# Editing a nanobody against a YCII-related domain protein

The target is a YCII-related domain-containing protein from Tremellomycetes.

Target sequence: MPRFLCYCPDYPDSLEKRFSVRPQHLVAAKADLDSGVQSAQPPLCVHGVPFLPRIGTKQRDAVLPEGTPNIAGSFMIYRFDSIEECWARLKADVYWTAGVWDKERMEVEELIG

Starting nanobody, numbered sequentially rather than by an antibody scheme: QVQLVESGGGLVQAGGTLKLSCAASGSISRLVFVAWYRQAPGKQRELVASILLGIDTAYADSVKGRFTISKDNAENTLYLRMNSLKPEDTAVYYCKAIKITSEGLYRYWGQGTQVTVSS

Co-folded model of the target and the binder:
Amino acid sequence: MPRFLCYCPDYPDSLEKRFSVRPQHLVAAKADLDSGVQSAQPPLCVHGVPFLPRIGTKQRDAVLPEGTPNIAGSFMIYRFDSIEECWARLKADVYWTAGVWDKERMEVEELIG
Amino acid sequence: QVQLVESGGGLVQAGGTLKLSCAASGSISRLVFVAWYRQAPGKQRELVASILLGIDTAYADSVKGRFTISKDNAENTLYLRMNSLKPEDTAVYYCKAIKITSEGLYRYWGQGTQVTVSS
């Protein structure tokens, strides 16, 4: 089963929206990370973390409210049978449907599985 | 920007050993995917071995048990140790890396190094 490297950058100024829907996102992300535990199979999601704005950009240097993480997007590695199934999972994520992820900048790279 | 430079290729007898190096101009520990590909004359470029997230290694079936991928974060260098070489391993070997930033997913390739295995 191929692995897919998923780069999911956020729209500018999407932090408030990201945190408003984050509980829904984390439920789905945990299910993907935990998939296959009962069947002793590798999980659908093998890695998933947010990433920071690039050093040297206005977004990286922005002054945010205390305790607010400065997040610029998500990075995941999924296992699916096809790139089409991988995209289907990404488009089903609340970060896609709520408009957190910038649909025009998302990228998926197939890796050997 | 990451530049990748392969070295260590050459002519070797069948059954022999080579170690390829891929020097990166930046921190290799920050690259999410590093890999060796190869391209034989008249064939498509194929993945040989990879390291994902610094820990998850994978190999093409044709090289399993003979080749070992590794990296040295302090030297910013990716390696491919090739044992029990066969004439079928003759190819140009390329280093590839993927970097993720808030600005994009960036793919980098080296120039390649020739490996020739004589019978």

All structures and binding effects described here are computed predictions, and none has been measured.

## L105W

Problem: The starting nanobody, our first template, cannot be placed reliably on the target, so Leu105 in its CDR3 loop has no clear partners. What does a larger tryptophan do here?

Solution: Predicted binding is reduced. The mutant's placement is also uncertain, leaving no contacts to explain the drop, and the template keeps leucine.

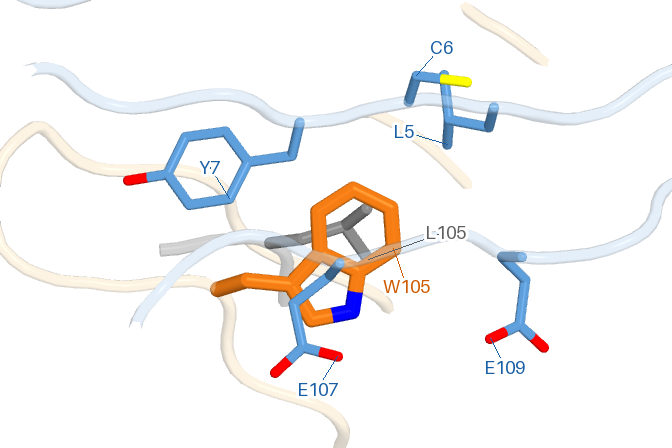
L105W near target Leu5, Tyr7, Glu107 and Glu109, with the old side chain in gray, the new one in orange and target residues in blue. The close-ups each come from a single predicted structure, whose polar contacts are dashed; the text counts only contacts that most of the models share.

## T101N

Problem: Binder Thr101, also in CDR3, likewise has no assignable contacts. How does asparagine compare?

Solution: Computed binding goes up, and this mutant becomes the template. The nanobody now has a defined position, with the Asn101 backbone hydrogen-bonded to target Tyr7. Threonine has the same backbone atoms, so asparagine may help indirectly, by favoring a suitable loop shape.

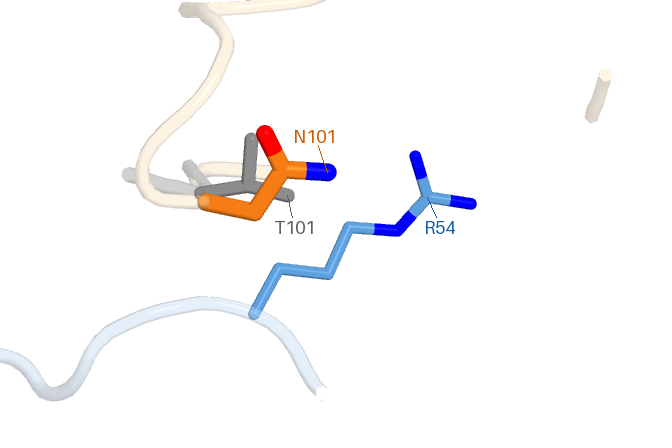
T101N beside target Arg54.

## F33M

Problem: In the binder's CDR1, Phe33 rests against target Leu111. What if flexible methionine replaces the ring?

Solution: Predicted binding is essentially unchanged, and phenylalanine stays. Met33 still meets target Leu111, now joined by binder Leu47 and Leu52, and binder Asp56 forms a salt bridge with target Arg3. Meanwhile, binder Ile98 and Ile100 leave target Leu5 and Phe51, respectively. The gains and losses may cancel.

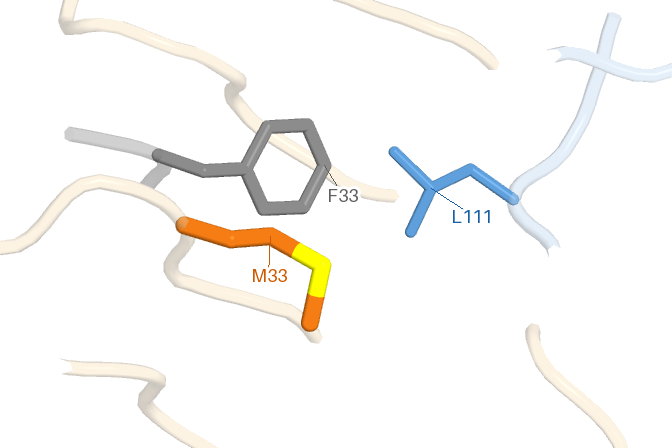
F33M next to target Leu111.

## S102G

Problem: Binder Ser102 in CDR3 lies against target Pro53. Its backbone hydrogen-bonds to target Tyr7 and Arg105, and its hydroxyl to the backbone of target Arg54. What happens with glycine?

Solution: The edit is predicted to destabilize the complex severely and is discarded. The nanobody no longer has a clear placement. Glycine removes the hydroxyl and adds backbone freedom, either of which could unsettle the loop.

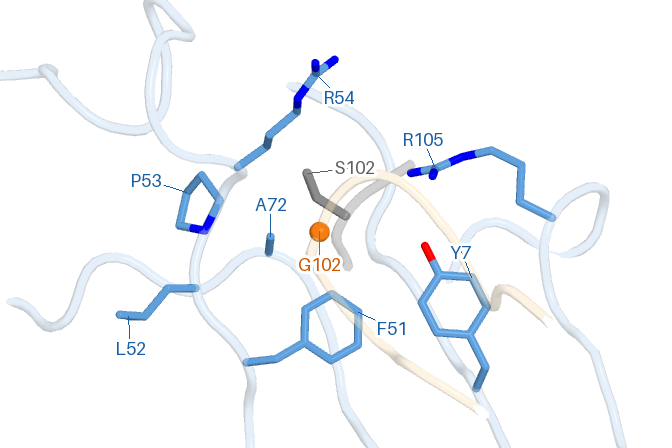
S102G among target Tyr7, Pro53, Arg54 and Arg105.

## L52S

Problem: The binder's Leu52, in CDR2, makes hydrophobic contact with target Ile77. How does small, polar serine fare?

Solution: Computed binding holds about level, and the template is retained. Ser52 only grazes target Ile77 and Leu111, but other contacts may compensate: binder Phe33 reaches target Leu5, binder Ile55 meets target His47, and binder Asp56 pairs with target Arg3.

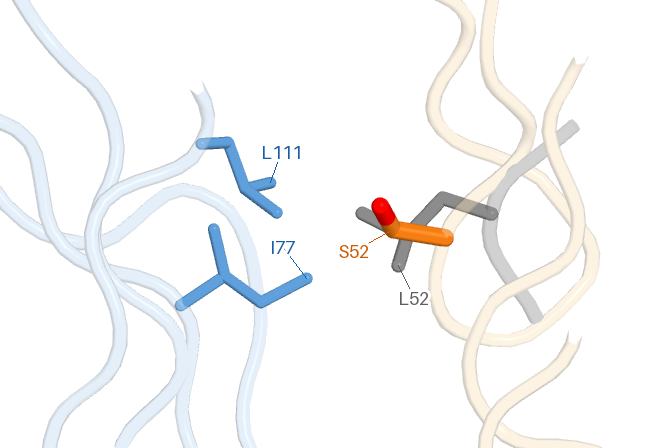
L52S with target Ile77 and Leu111.

## E103R

Problem: Glu103 in the binder's CDR3 lies along target Arg54 and forms a salt bridge with it. What does reversing the charge do?

Solution: Computed binding goes down sharply, so glutamate remains. The mutant has no dependable binding geometry. A likely cause is repulsion, since the edit brings a positive charge close to target Arg54 and Arg105.

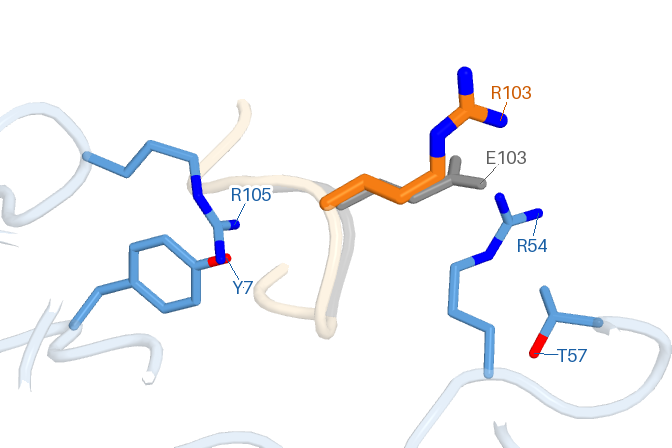
E103R near target Tyr7, Arg54, Thr57 and Arg105.

## I100Y

Problem: Binder Ile100 in CDR3 touches target Tyr7, Phe51 and Phe75, all on strands. What changes with tyrosine?

Solution: This edit is predicted to boost binding greatly, and it joins T101N in the template. Tyr100 touches the same aromatic residues, while binder Leu52 gains target Leu111 and binder Leu53 loses target Phe75. The partners alone do not explain so large a gain, but a broad, flat ring plausibly fits this aromatic patch better than branched isoleucine.

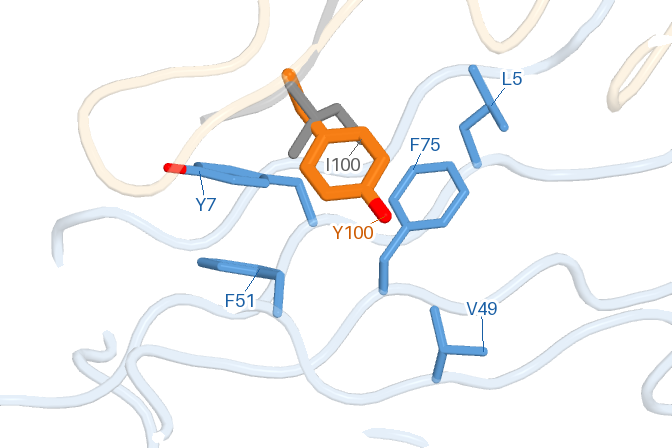
I100Y with target Leu5, Tyr7, Val49, Phe51 and Phe75.

## K96L

Problem: At the base of CDR3, binder Lys96 forms a salt bridge with target Glu109. What follows from swapping it for uncharged leucine?

Solution: Predicted binding is greatly reduced, and lysine is kept. Leu96 finds no lasting partner on the target, although binder Asn101 picks up target Arg54. The lost charge pair is the probable cause, as leucine offers nothing to a carboxylate.

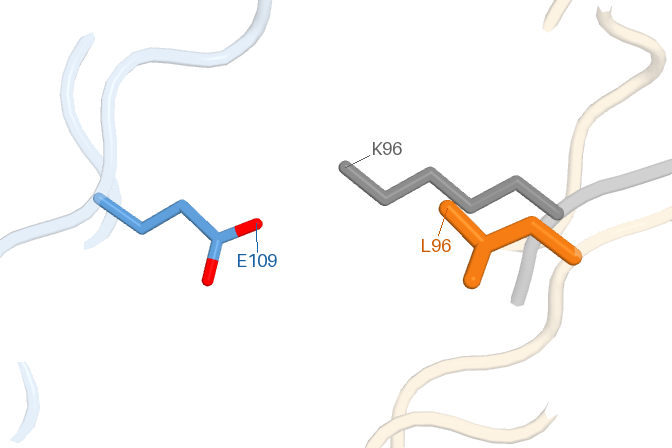
K96L beside target Glu109.

## S50Q

Problem: Ser50 in the binder's CDR2 only brushes target Arg3. What is the effect of a longer glutamine?

Solution: The edit is predicted to stabilize the complex, making the template T101N+I100Y+S50Q. Gln50 sits against target Ile112 and hydrogen-bonds to its backbone. Binder Leu47, Ala58 and Asn101 gain contact with target Leu111, Ile112 and Arg54, respectively, while binder Arg107 loses its packing against target Glu109. The extra reach seems to let a polar group secure the target's C-terminal end.

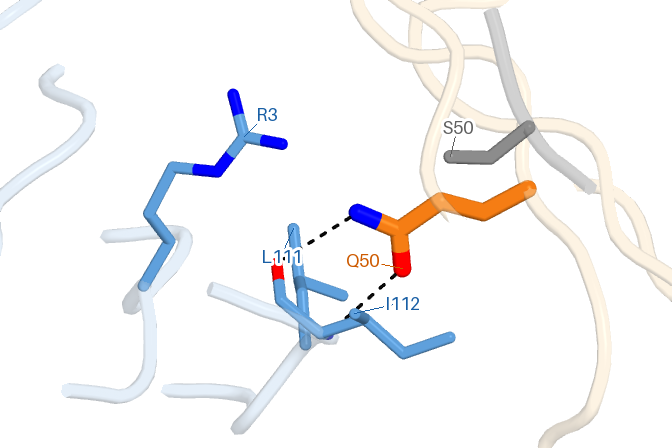
S50Q near target Arg3, Leu111 and Ile112.

## E103M

Problem: Binder Glu103 has its packing and salt bridge with target Arg54, plus a backbone hydrogen bond to target Arg105. How does neutral methionine compare?

Solution: Predicted binding is about the same, and the edit is not adopted. Met103 loses the salt bridge but preserves the packing and backbone bond. Taken with E103R, this suggests that avoiding a positive charge matters more here than supplying a negative one.

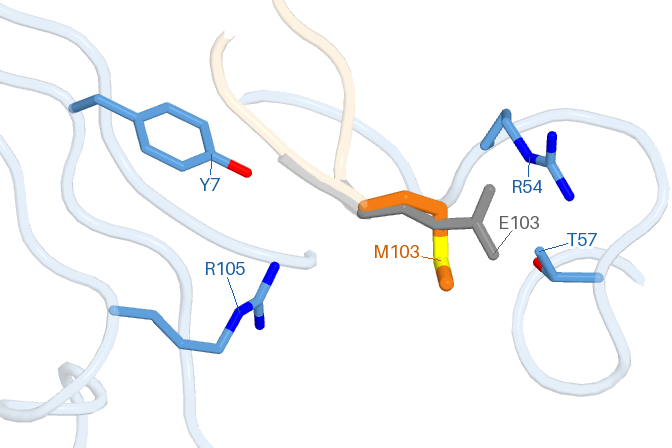
E103M with target Tyr7, Arg54, Thr57 and Arg105.

## S102W

Problem: Binder Ser102 now nestles against target Phe51 and Pro53, with hydrogen bonds to target Arg105 and the backbone of target Arg54. What does tryptophan do in its place?

Solution: It is predicted to diminish binding, so serine stays. Trp102 contacts target Pro53 and Arg54 and keeps its backbone bond to Arg105. The bond to the Arg54 backbone disappears, as does binder Asn101's contact with that residue. Glycine and tryptophan both lack serine's hydroxyl, which points to that group as the useful feature.

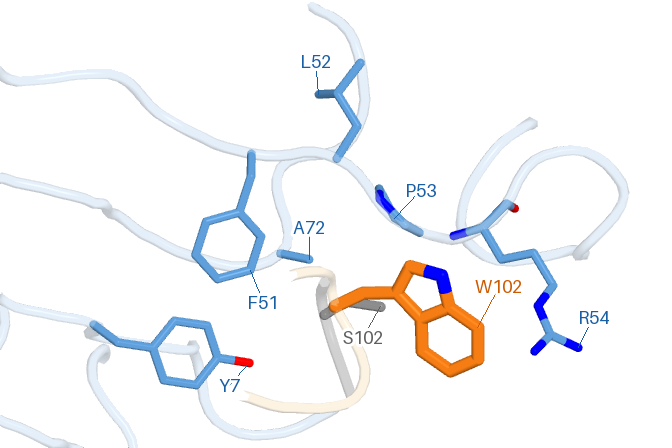
S102W among target Tyr7, Phe51, Pro53 and Arg54.

## Q50E

Problem: Binder Gln50 touches target Ile112 and bonds to its backbone. What if it becomes glutamate, similar in shape but negatively charged?

Solution: Computed binding hardly moves, and the template keeps glutamine. Glu50 retains these interactions and adds a salt bridge to target Arg3. The cost of drawing a charge out of water may offset the new pairing.

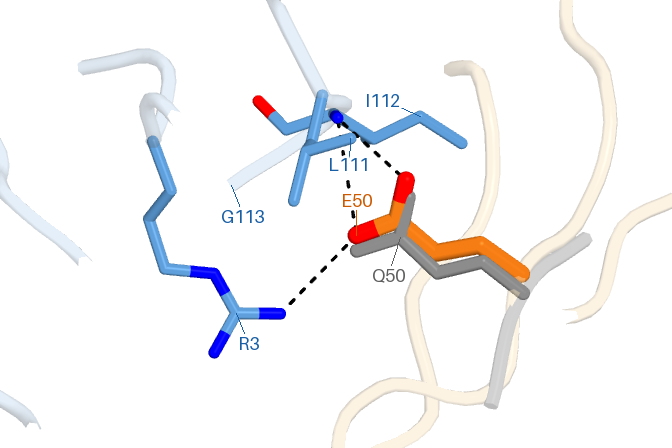
Q50E alongside target Arg3, Leu111, Ile112 and Gly113.

## Y100K

Problem: The ring of binder Tyr100 lies against target Tyr7, Phe51 and Phe75. How does lysine behave there?

Solution: Computed binding falls steeply, and the mutant is set aside. Lys100 still reaches target Tyr7 and Phe75 but misses Phe51, and binder Ile98 separates from target Leu5. A slender, charged chain is probably a poor cover for this largely nonpolar surface.

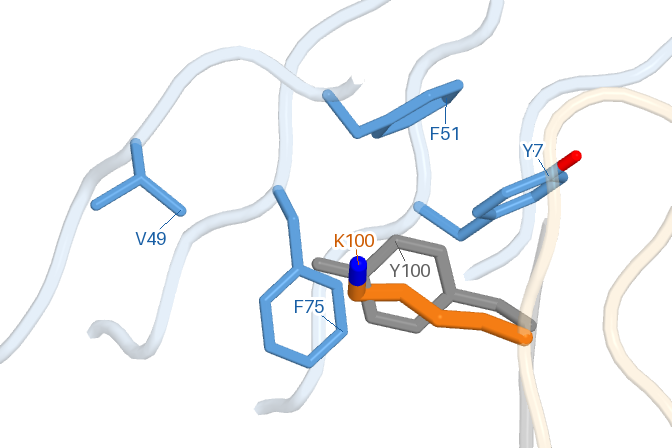
Y100K with target Tyr7, Val49, Phe51 and Phe75.

## Y100I

Problem: With Gln50 now in the binder, what happens if its Tyr100, on that same aromatic patch, reverts to isoleucine?

Solution: Predicted binding is reduced, so tyrosine remains. Ile100 contacts target Tyr7 and Phe75 but not Phe51. Binder Leu53 replaces binder Val32 against target Phe75, and binder Ile98 and Leu105 both lose target Leu5. The penalty is smaller than with lysine, suggesting that hydrophobicity helps and an aromatic ring helps further.

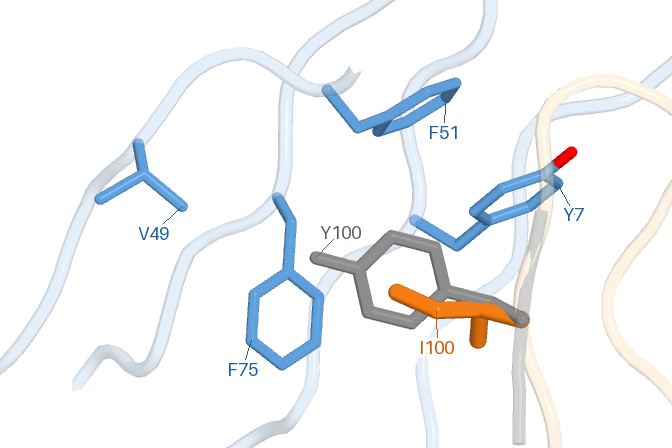
Y100I near target Tyr7, Val49, Phe51 and Phe75.

## F33L

Problem: Binder Phe33 still leans on target Leu111. What difference does leucine make?

Solution: Predicted binding is effectively unchanged, and the template stands. Leu33 makes the same contact. Since methionine is also tolerated, a medium or large hydrophobic side chain appears sufficient here.

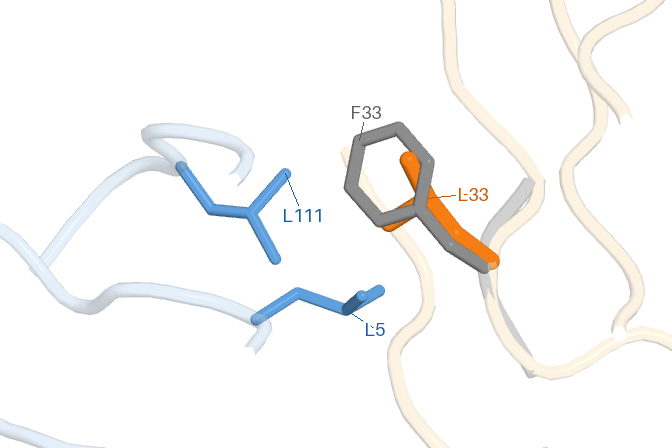
F33L beside target Leu5 and Leu111.

## G104E

Problem: In CDR3, binder Gly104 hydrogen-bonds through its backbone to target Tyr7. What comes of adding a glutamate side chain?

Solution: Computed binding stays roughly where it is, and glycine is retained. Glu104 keeps the backbone bond and gains no partners, so its side chain probably points away from the target.

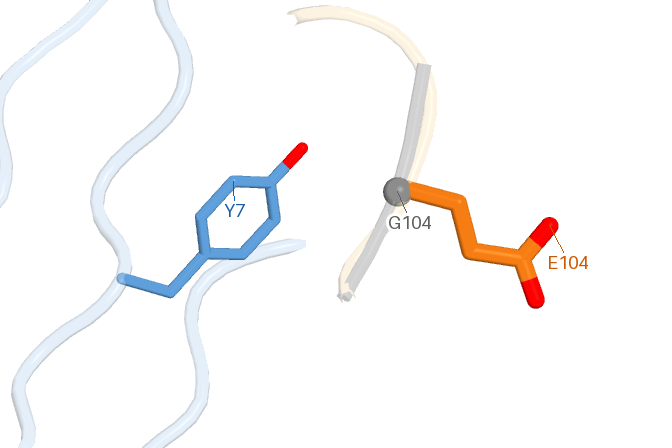
G104E next to target Tyr7.

## N101L

Problem: Binder Asn101 contacts target Arg54 and makes a backbone hydrogen bond to target Tyr7. How does leucine, similar in size but nonpolar, compare?

Solution: The edit is predicted to diminish binding markedly and is dropped. Leu101 keeps the Tyr7 bond but loses Arg54, and binder Glu103 loses its backbone bond to target Arg105. With asparagine favored over both threonine and leucine, its amide may help hold the loop in shape.

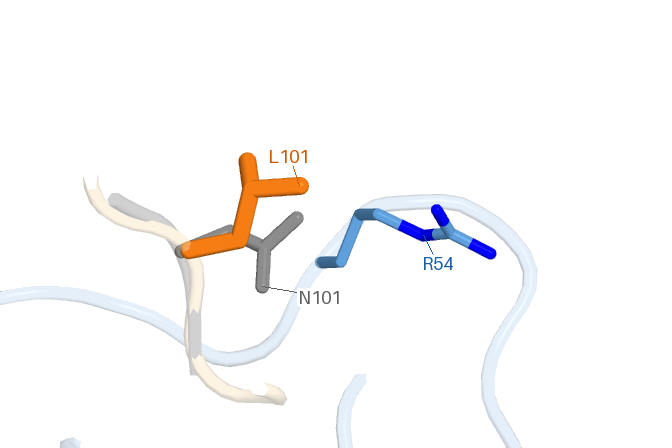
N101L beside target Arg54.

## The resulting design: S50Q+I100Y+T101N

The best design overall carries S50Q+I100Y+T101N. Its predicted binding is greatly improved over the start, and its interface is modelled with confidence.

Final sequence: QVQLVESGGGLVQAGGTLKLSCAASGSISRLVFVAWYRQAPGKQRELVAQILLGIDTAYADSVKGRFTISKDNAENTLYLRMNSLKPEDTAVYYCKAIKYNSEGLYRYWGQGTQVTVSS

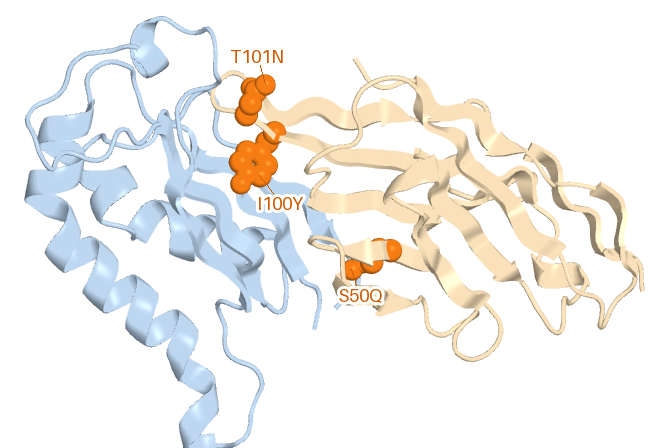
The whole final complex, with the target in pale blue, the binder in pale orange and the side chains that differ from the start as orange spheres.

## What this target wants from a binder

The predictions favor an interface led by CDR3. Binder position 100 does best with aromatic tyrosine against target Tyr7, Phe51 and Phe75, while binder Lys96 supplies a positive partner for target Glu109. Small polar side chains, Asn101 and Ser102, suit the binder segment that runs past target Arg54 and makes backbone hydrogen bonds to target Tyr7 and Arg105.

Outside CDR3, the models favor glutamine or glutamate at binder position 50, long enough to bond to the backbone of target Ile112. Other binder positions are more forgiving: 33 accepts phenylalanine, methionine or leucine, 52 tolerates serine, 103 methionine and 104 glutamate. Salt bridges vary in value, since removing the one at position 103 or adding one at 50 leaves predicted binding about level.

The binder changes to avoid, according to these predictions, are a positive charge at 100 or 103, leucine at 96 or 101, and glycine or tryptophan in place of Ser102. Tryptophan at 105 is also disfavored, though it is tested only in the starting design, whose placement is uncertain.